Q: How can a nanobody grip a site where hydrophobic side chains lie among polar groups, spread over strands and loops? The target is the RNA chaperone Hfq from Caballeronia.

Target sequence: MSGNPNDIQANFLEALVREQKIVWVFLVNGIKLTGQLMSFDQYVLALQSPTGVQVVYKSAVSTVSESHAIVKPRTKERPSRDAA

Starting nanobody: QVQLVESGGGLVQAGGSLRLSCAASGRTSGPLFVGWFRQAPGKEREFVAVVIGNAGRTDYAHSVKGRFTISRDNAKNTVYLQMNSLKPEDTAVYYCAVILDLERPLDAAYWGQGTQVTVSS

The two are predicted to dock like this:
Amino acid sequence: MSGNPNDIQANFLEALVREQKIVWVFLVNGIKLTGQLMSFDQYVLALQSPTGVQVVYKSAVSTVSESHAIVKPRTKERPSRDAA
Amino acid sequence: QVQLVESGGGLVQAGGSLRLSCAASGRTSGPLFVGWFRQAPGKEREFVAVVIGNAGRTDYAHSVKGRFTISRDNAKNTVYLQMNSLKPEDTAVYYCAVILDLERPLDAAYWGQGTQVTVSS
Repeated sequence: MSGNPNDIQANFLEALVREQKIVWVFLVNGIKLTGQLMSFDQYVLALQSPTGVQVVYKSAVSTVSESHAIVKPRTKERPSRDAA
Repeated sequence: QVQLVESGGGLVQAGGSLRLSCAASGRTSGPLFVGWFRQAPGKEREFVAVVIGNAGRTDYAHSVKGRFTISRDNAKNTVYLQMNSLKPEDTAVYYCAVILDLERPLDAAYWGQGTQVTVSS
């Protein structure tokens, strides 16, 4: 459909697709998906993840946000399963 | 299935440069998160650098920032690690990997075979 400047959802998602952003898609069941938003329509998101492209139904989505994740270094909190 | 083949390792004097390549082969499109790791003798494997997404955002371990540059050629499905101002402490086997989760980078989906980099003083 044509762009509606007052459509907050479409404008937000269109920017993420255009800018090739890495996003977090939080599902209502508590799962977090990470990937690049490829496209969307009224009902679904097309998300490229490390394991492939998947369709995510918007009805299952709680939140979509740009991911600002950085690689987490290992901290020395305590030895766990290593042979330390 | 994705196979990763590293190349470009070797012996170099301190202060020198090397460029590593990681070619992804197989039937997959370019992986979303591709990183370099290294493992020195007697040490655990550690993160070096990652390129993120098709737009090519990058992140680096503190110890290599400013000296190493990761880049991606999407047309060749190849990731490069340009290593400048090399130090003996950079001596290690360098591994390319497809990362599943940036918050747990050592839990990679695929690893290359590794390429030896030796920096002599």

A: It has to cover nonpolar surface while leaving polar groups with partners. The site includes target Ile22, Gln36, Gln48, Pro50 and the loop around Val71. Every structure and outcome here comes from modelling and comparing interfaces, not from measurement. Numbering runs sequentially along each chain, not by an antibody scheme, and all mutations are in the nanobody.

Q: Is complex formation favoured or disfavoured by p.Arg57Gln?

A: Disfavoured, in the prediction. Arg57 in CDR2 hydrogen-bonds to the backbone of target Ala69, whereas the mutant cannot be placed reliably. Shorter, uncharged glutamine may be unable to supply that bond.

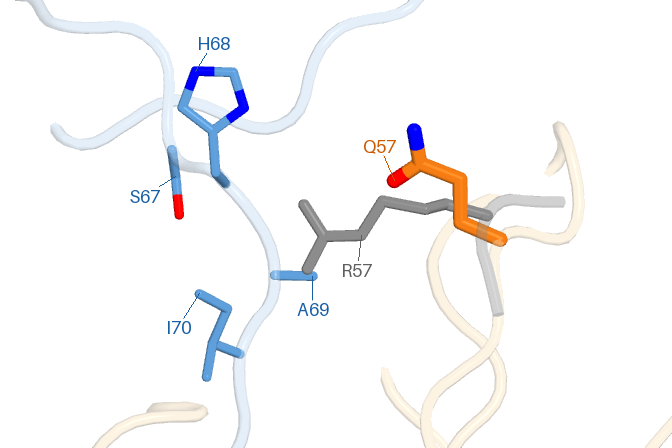
The p.Arg57Gln site is shown with the old side chain gray, the new one orange, and target Ser67, His68, Ala69 and Ile70 blue. Throughout, dashed lines are the polar contacts of just the one model drawn; the description keeps to bonds found in a majority of the models.

Q: Is the p.Ile99Val mutant predicted to bind less or more avidly than the starting design?

A: About equally avidly, so isoleucine stays. Either side chain at this CDR3 position only grazes target Pro50, which may be why losing one carbon matters little.

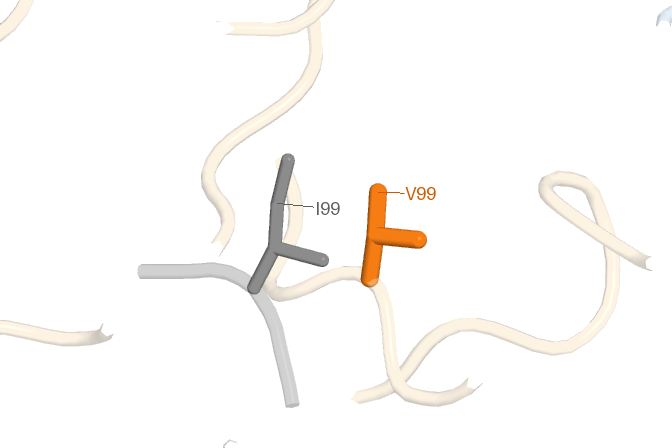
The p.Ile99Val site is shown, with no target residue near enough to draw.

Q: Which better describes p.Ile52Glu in the model: a stronger binder or a weaker one?

A: A weaker predicted binder. Ile52 in CDR2 rests against target Ile22, and with glutamate no dependable arrangement emerges. A charge is probably costly against this hydrocarbon surface.

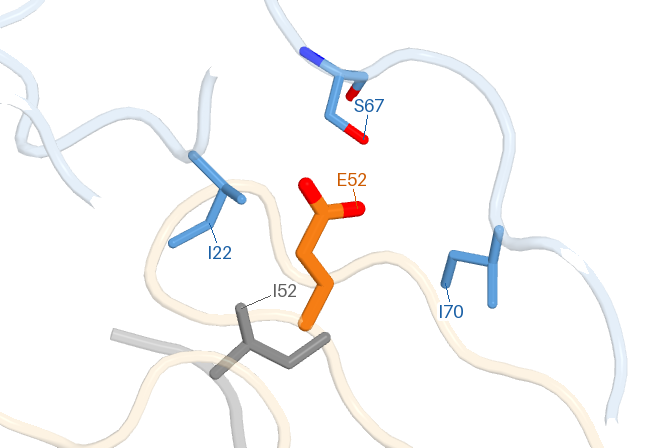
The mutation p.Ile52Glu appears with target Ile22, Ser67 and Ile70.

Q: Does p.Leu100Phe favour or disfavour the complex?

A: It is computed to disfavour it. Leu100 in CDR3 only brushes target Pro50 and Thr51, yet the mutant's placement is uncertain. Such faint contacts do not explain the loss.

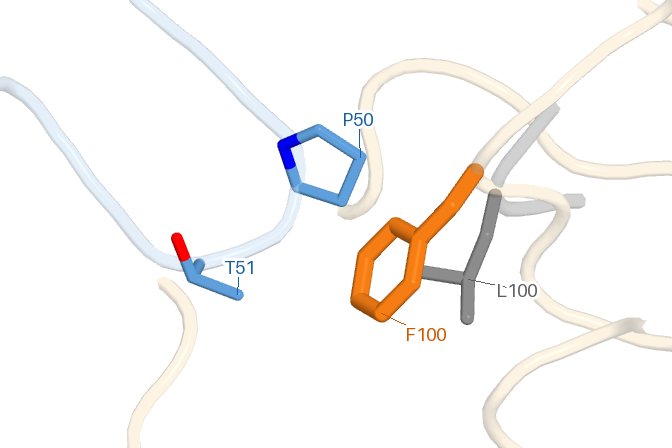
The mutation p.Leu100Phe appears beside target Pro50 and Thr51.

Q: Is p.Leu102Met expected to bind less or more avidly?

A: Less avidly, by prediction, so the starting design remains the best so far. Leu102 in CDR3 lies against target Val71 and shares a backbone-to-backbone hydrogen bond with target Lys72. The mutant has no trustworthy fit; flexible methionine may seat less well than branched leucine.

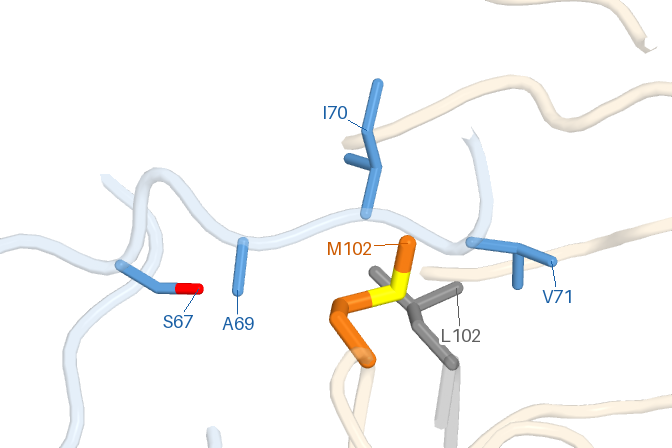
Target Ala69, Ile70 and Val71 are drawn around p.Leu102Met.

Q: Does p.Ala55Gly model as a stronger binder or a weaker one?

A: A stronger predicted binder, and it becomes the best design so far. Both residues at this CDR2 position scarcely reach target Gln20, and the contacts change elsewhere. Nanobody Leu32 now meets target Gln48, while nanobody Asn54 leans on target Gln36 and hydrogen-bonds to target Gln48. Nanobody Val50 loses contact with target Val71. Replacing alanine may let the loop settle differently.

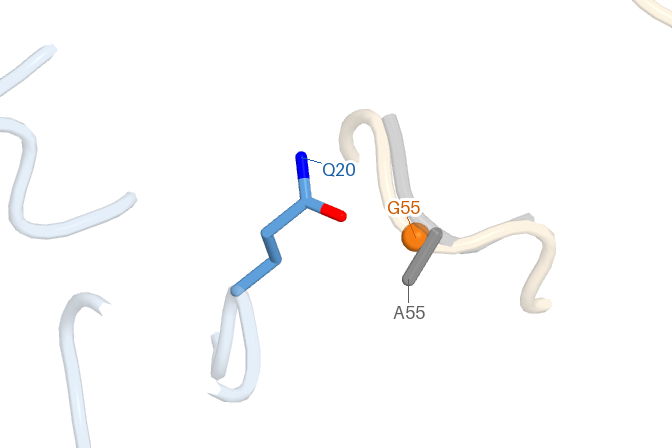
The mutation p.Ala55Gly is shown with target Gln20.

Q: With Gly55 carried forward, is complex formation favoured or disfavoured by p.Ser29His?

A: Favoured in the model, and the mutation is kept. Ser29 in CDR1 hardly reaches target Gln48 and Val53, whereas histidine sits against target Met38 and Val53. Its ring plausibly covers nonpolar surface that serine is too small to reach.

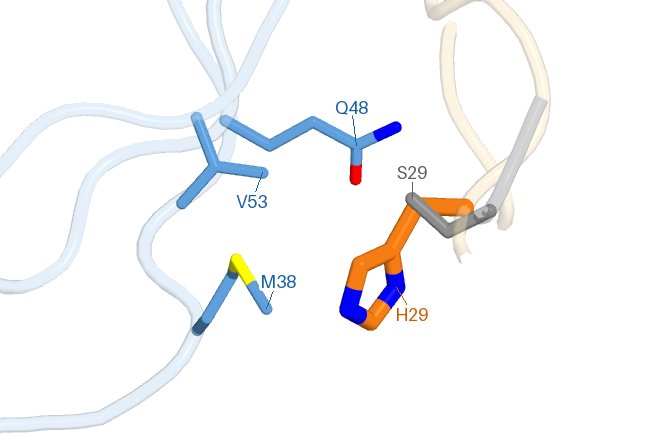
Target Met38, Gln48 and Val53 are drawn around p.Ser29His.

Q: Is p.Phe33Gln predicted to bind less or more avidly than that double mutant?

A: Far less avidly, as modelled. Phe33 in CDR1 presses on target Ile22 and Pro50, and the mutant has no reliable placement. A polar amide probably cannot replace a broad hydrophobic ring there.

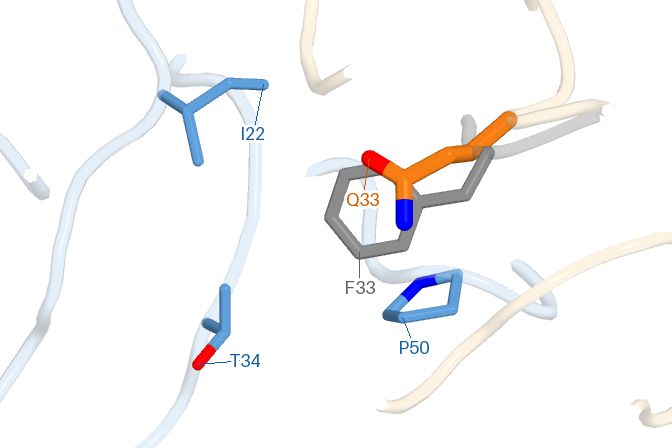
The p.Phe33Gln mutant is laid onto the earlier design's pose, with target Ile22, Thr34 and Pro50.

Q: Which better describes p.Asn54Phe: a stronger or a weaker predicted binder?

A: A stronger one in the model, so Phe54 joins His29 and Gly55. Asn54 in CDR2 touches target Gln36 and makes side-chain hydrogen bonds to it and to target Gln48. Phenylalanine gives those up, keeps the backbone hydrogen bond to target Gln36, and lies against both glutamines. Glutamine offers methylenes and a flat amide face, which may suit a ring better than a partner whose hydrogen bonds compete with water.

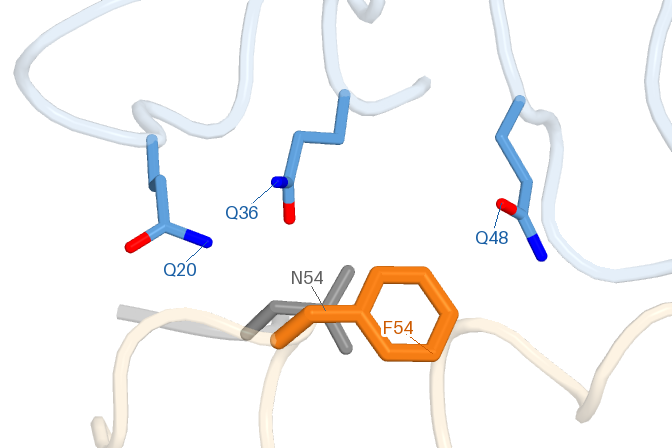
The mutation p.Asn54Phe appears with target Gln20, Gln36 and Gln48.

Q: Does p.Phe54Ser favour or disfavour the complex?

A: It is predicted to disfavour it strongly. Serine retains the backbone bond and adds hydrogen bonds to target Gln20 and Gln36, but loses the ring's packing on target Gln36 and Gln48. Nanobody Glu103 and Leu106 also part from target Ala69 and Arg74, respectively, although nanobody Pro105 gains target Val71. The extra polar bonds apparently cannot repay the lost packing.

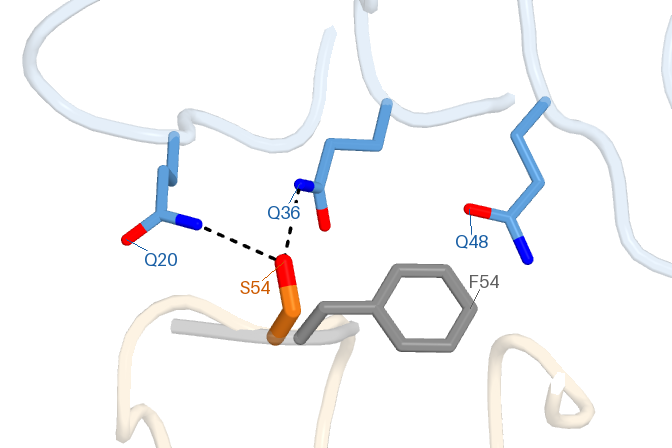
Target Gln20, Gln36 and Gln48 are drawn around p.Phe54Ser.

Q: Is p.Leu32Phe expected to bind less or more avidly than the best design so far?

A: Much less avidly, by prediction. Leu32 in CDR1 nestles among target Ile22, Gly35, Ser49 and Pro50, while the mutant yields no convincing complex. Both side chains are hydrophobic, so the ring's size or shape is the likely problem.

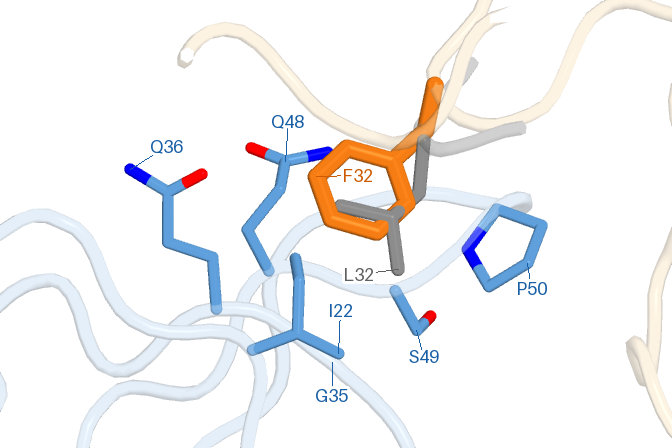
The mutation p.Leu32Phe is shown among target Ile22, Gly35, Ser49 and Pro50.

Q: Does p.Ile99Glu model as a stronger binder or a weaker one?

A: A far weaker predicted binder, whose position on the target is uncertain. Isoleucine's glancing contact with target Pro50 cannot explain this. Since valine is tolerated, the position may need nonpolar character, perhaps to support CDR3.

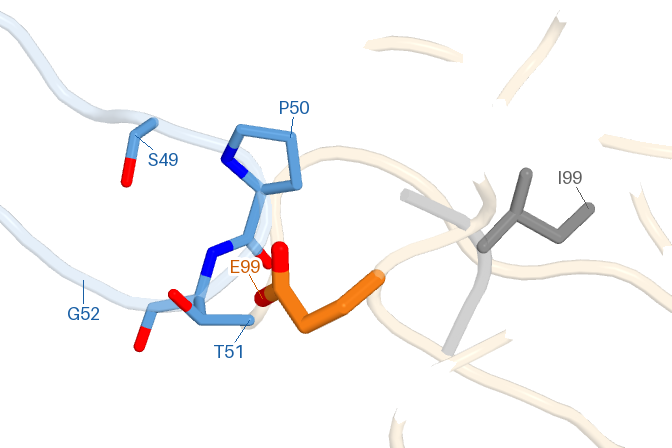
The p.Ile99Glu mutant is laid onto the earlier design's pose, with target Ser49, Pro50, Thr51 and Gly52.

Q: Is complex formation favoured or disfavoured by p.Phe54Ala?

A: Strongly disfavoured, as computed. The backbone bond to target Gln36 survives, but packing against target Gln36 and Gln48 disappears. Nanobody Phe33 loses target Ile22 and Thr34, and nanobody Glu103 loses target Ala69, while nanobody Pro105 gains target Val71. As with serine, a small side chain seems unable to do the ring's job.

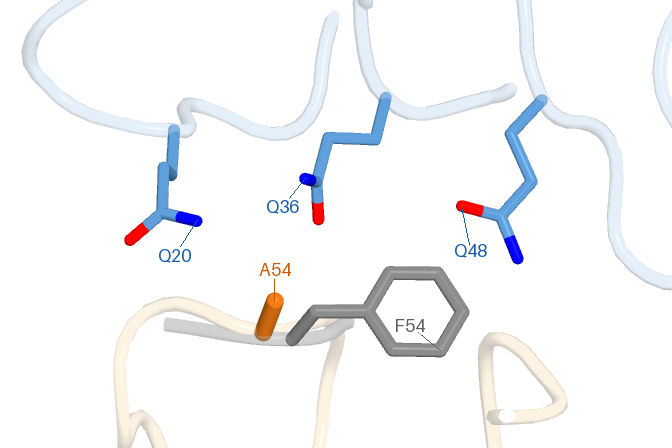
The mutation p.Phe54Ala appears with target Gln20, Gln36 and Gln48.

Q: Is p.Ile52Phe predicted to bind less or more avidly?

A: Far less avidly in the model, with no reliable arrangement to replace isoleucine's contact with target Ile22. Together with the glutamate mutant, this suggests a need for a side chain both nonpolar and compact.

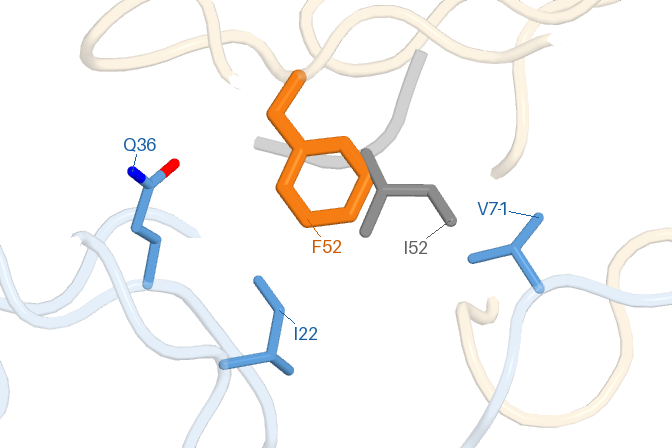
Target Ile22, Gln36 and Val71 are drawn around p.Ile52Phe.

Q: Which better describes p.Gly55Ser: a stronger or a weaker predicted binder?

A: Neither; it is expected to bind about equivalently, and glycine stays. Glycine only skims target Gln20 and Gln36, whereas serine rests against target Gln20. That added contact seems to count for little.

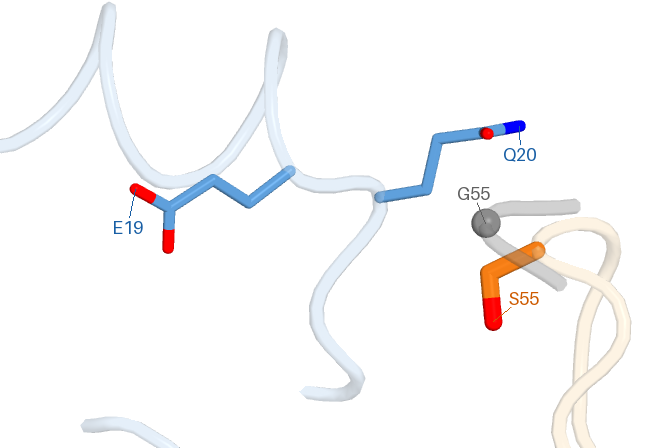
The mutation p.Gly55Ser appears beside target Glu19 and Gln20.

Q: Does p.Phe33Lys favour or disfavour the complex?

A: It is computed to disfavour it heavily. Here the ring covers target Ile22, Thr34 and Pro50, and the lysine mutant cannot be positioned with confidence. A charged chain, like glutamine's amide, probably suits this largely nonpolar patch poorly.

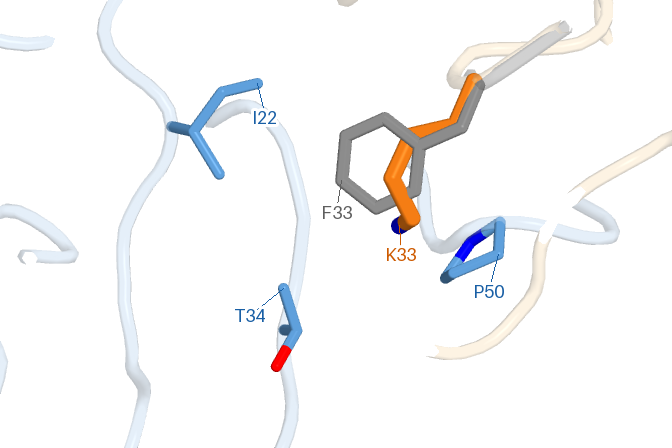
The p.Phe33Lys mutant is laid onto the earlier design's pose, with target Ile22, Thr34 and Pro50.

Q: With His29, Phe54 and Gly55 present, is p.Leu102Met expected to bind less or more avidly?

A: Far less avidly, by prediction. Methionine keeps leucine's contact with target Val71 and its backbone bond to target Lys72, and also reaches target Ile70, but the nanobody shifts. Its Val50 and Pro105 gain target Val71, while its Phe47, Asp59 and Glu103 lose target Pro73, Val71 and Ala69, respectively. The longer side chain may win a local contact at the expense of the wider fit.

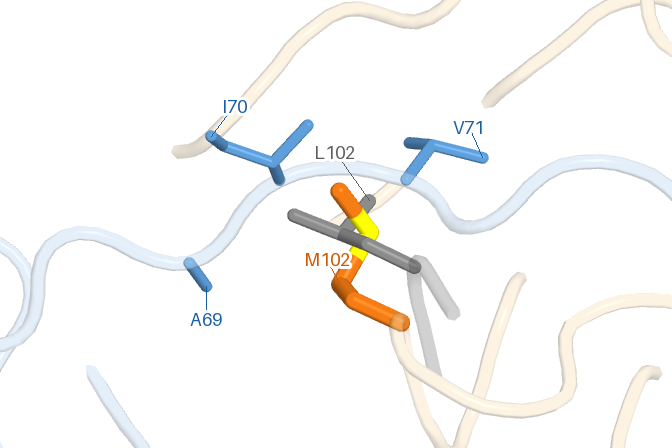
The mutation p.Leu102Met is shown with target Ala69, Ile70 and Val71.

Q: Which design is best overall?

A: The one carrying p.Ser29His, p.Asn54Phe and p.Ala55Gly. It is predicted to bind far better than the start, though its modelled interface is only moderately certain.

Final nanobody: QVQLVESGGGLVQAGGSLRLSCAASGRTHGPLFVGWFRQAPGKEREFVAVVIGFGGRTDYAHSVKGRFTISRDNAKNTVYLQMNSLKPEDTAVYYCAVILDLERPLDAAYWGQGTQVTVSS

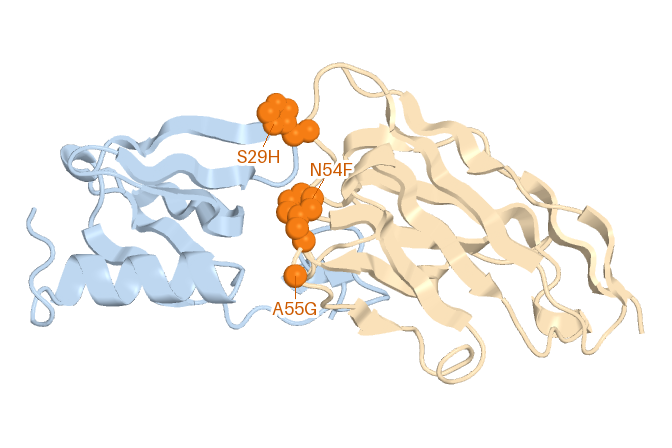
The whole final complex is shown with the target pale blue, the nanobody pale orange, and side chains that differ from the start as orange spheres.

Q: What does this target want from a binder?

A: The predictions favour closely fitted hydrophobic groups around target Ile22 and Pro50: aliphatic Leu32 and Ile52 and aromatic Phe33 from the nanobody. They favour a ring at nanobody position 54, across target Gln36 and Gln48, with glycine or serine at 55. Histidine is preferred to serine at 29, although its packing is not evident in the final model. Along the target loop, nanobody Leu102 meets target Val71 and bonds to the backbone of target Lys72, supported by nanobody Phe47, Asp59, Glu103, Pro105 and Leu106.

In the nanobody, the predictions argue against phenylalanine at 32, 52 or 100, glutamate at 52 or 99, glutamine or lysine at 33, small residues at 54, glutamine at 57 and methionine at 102. Fitting the shape of this surface appears to matter more than adding contacts.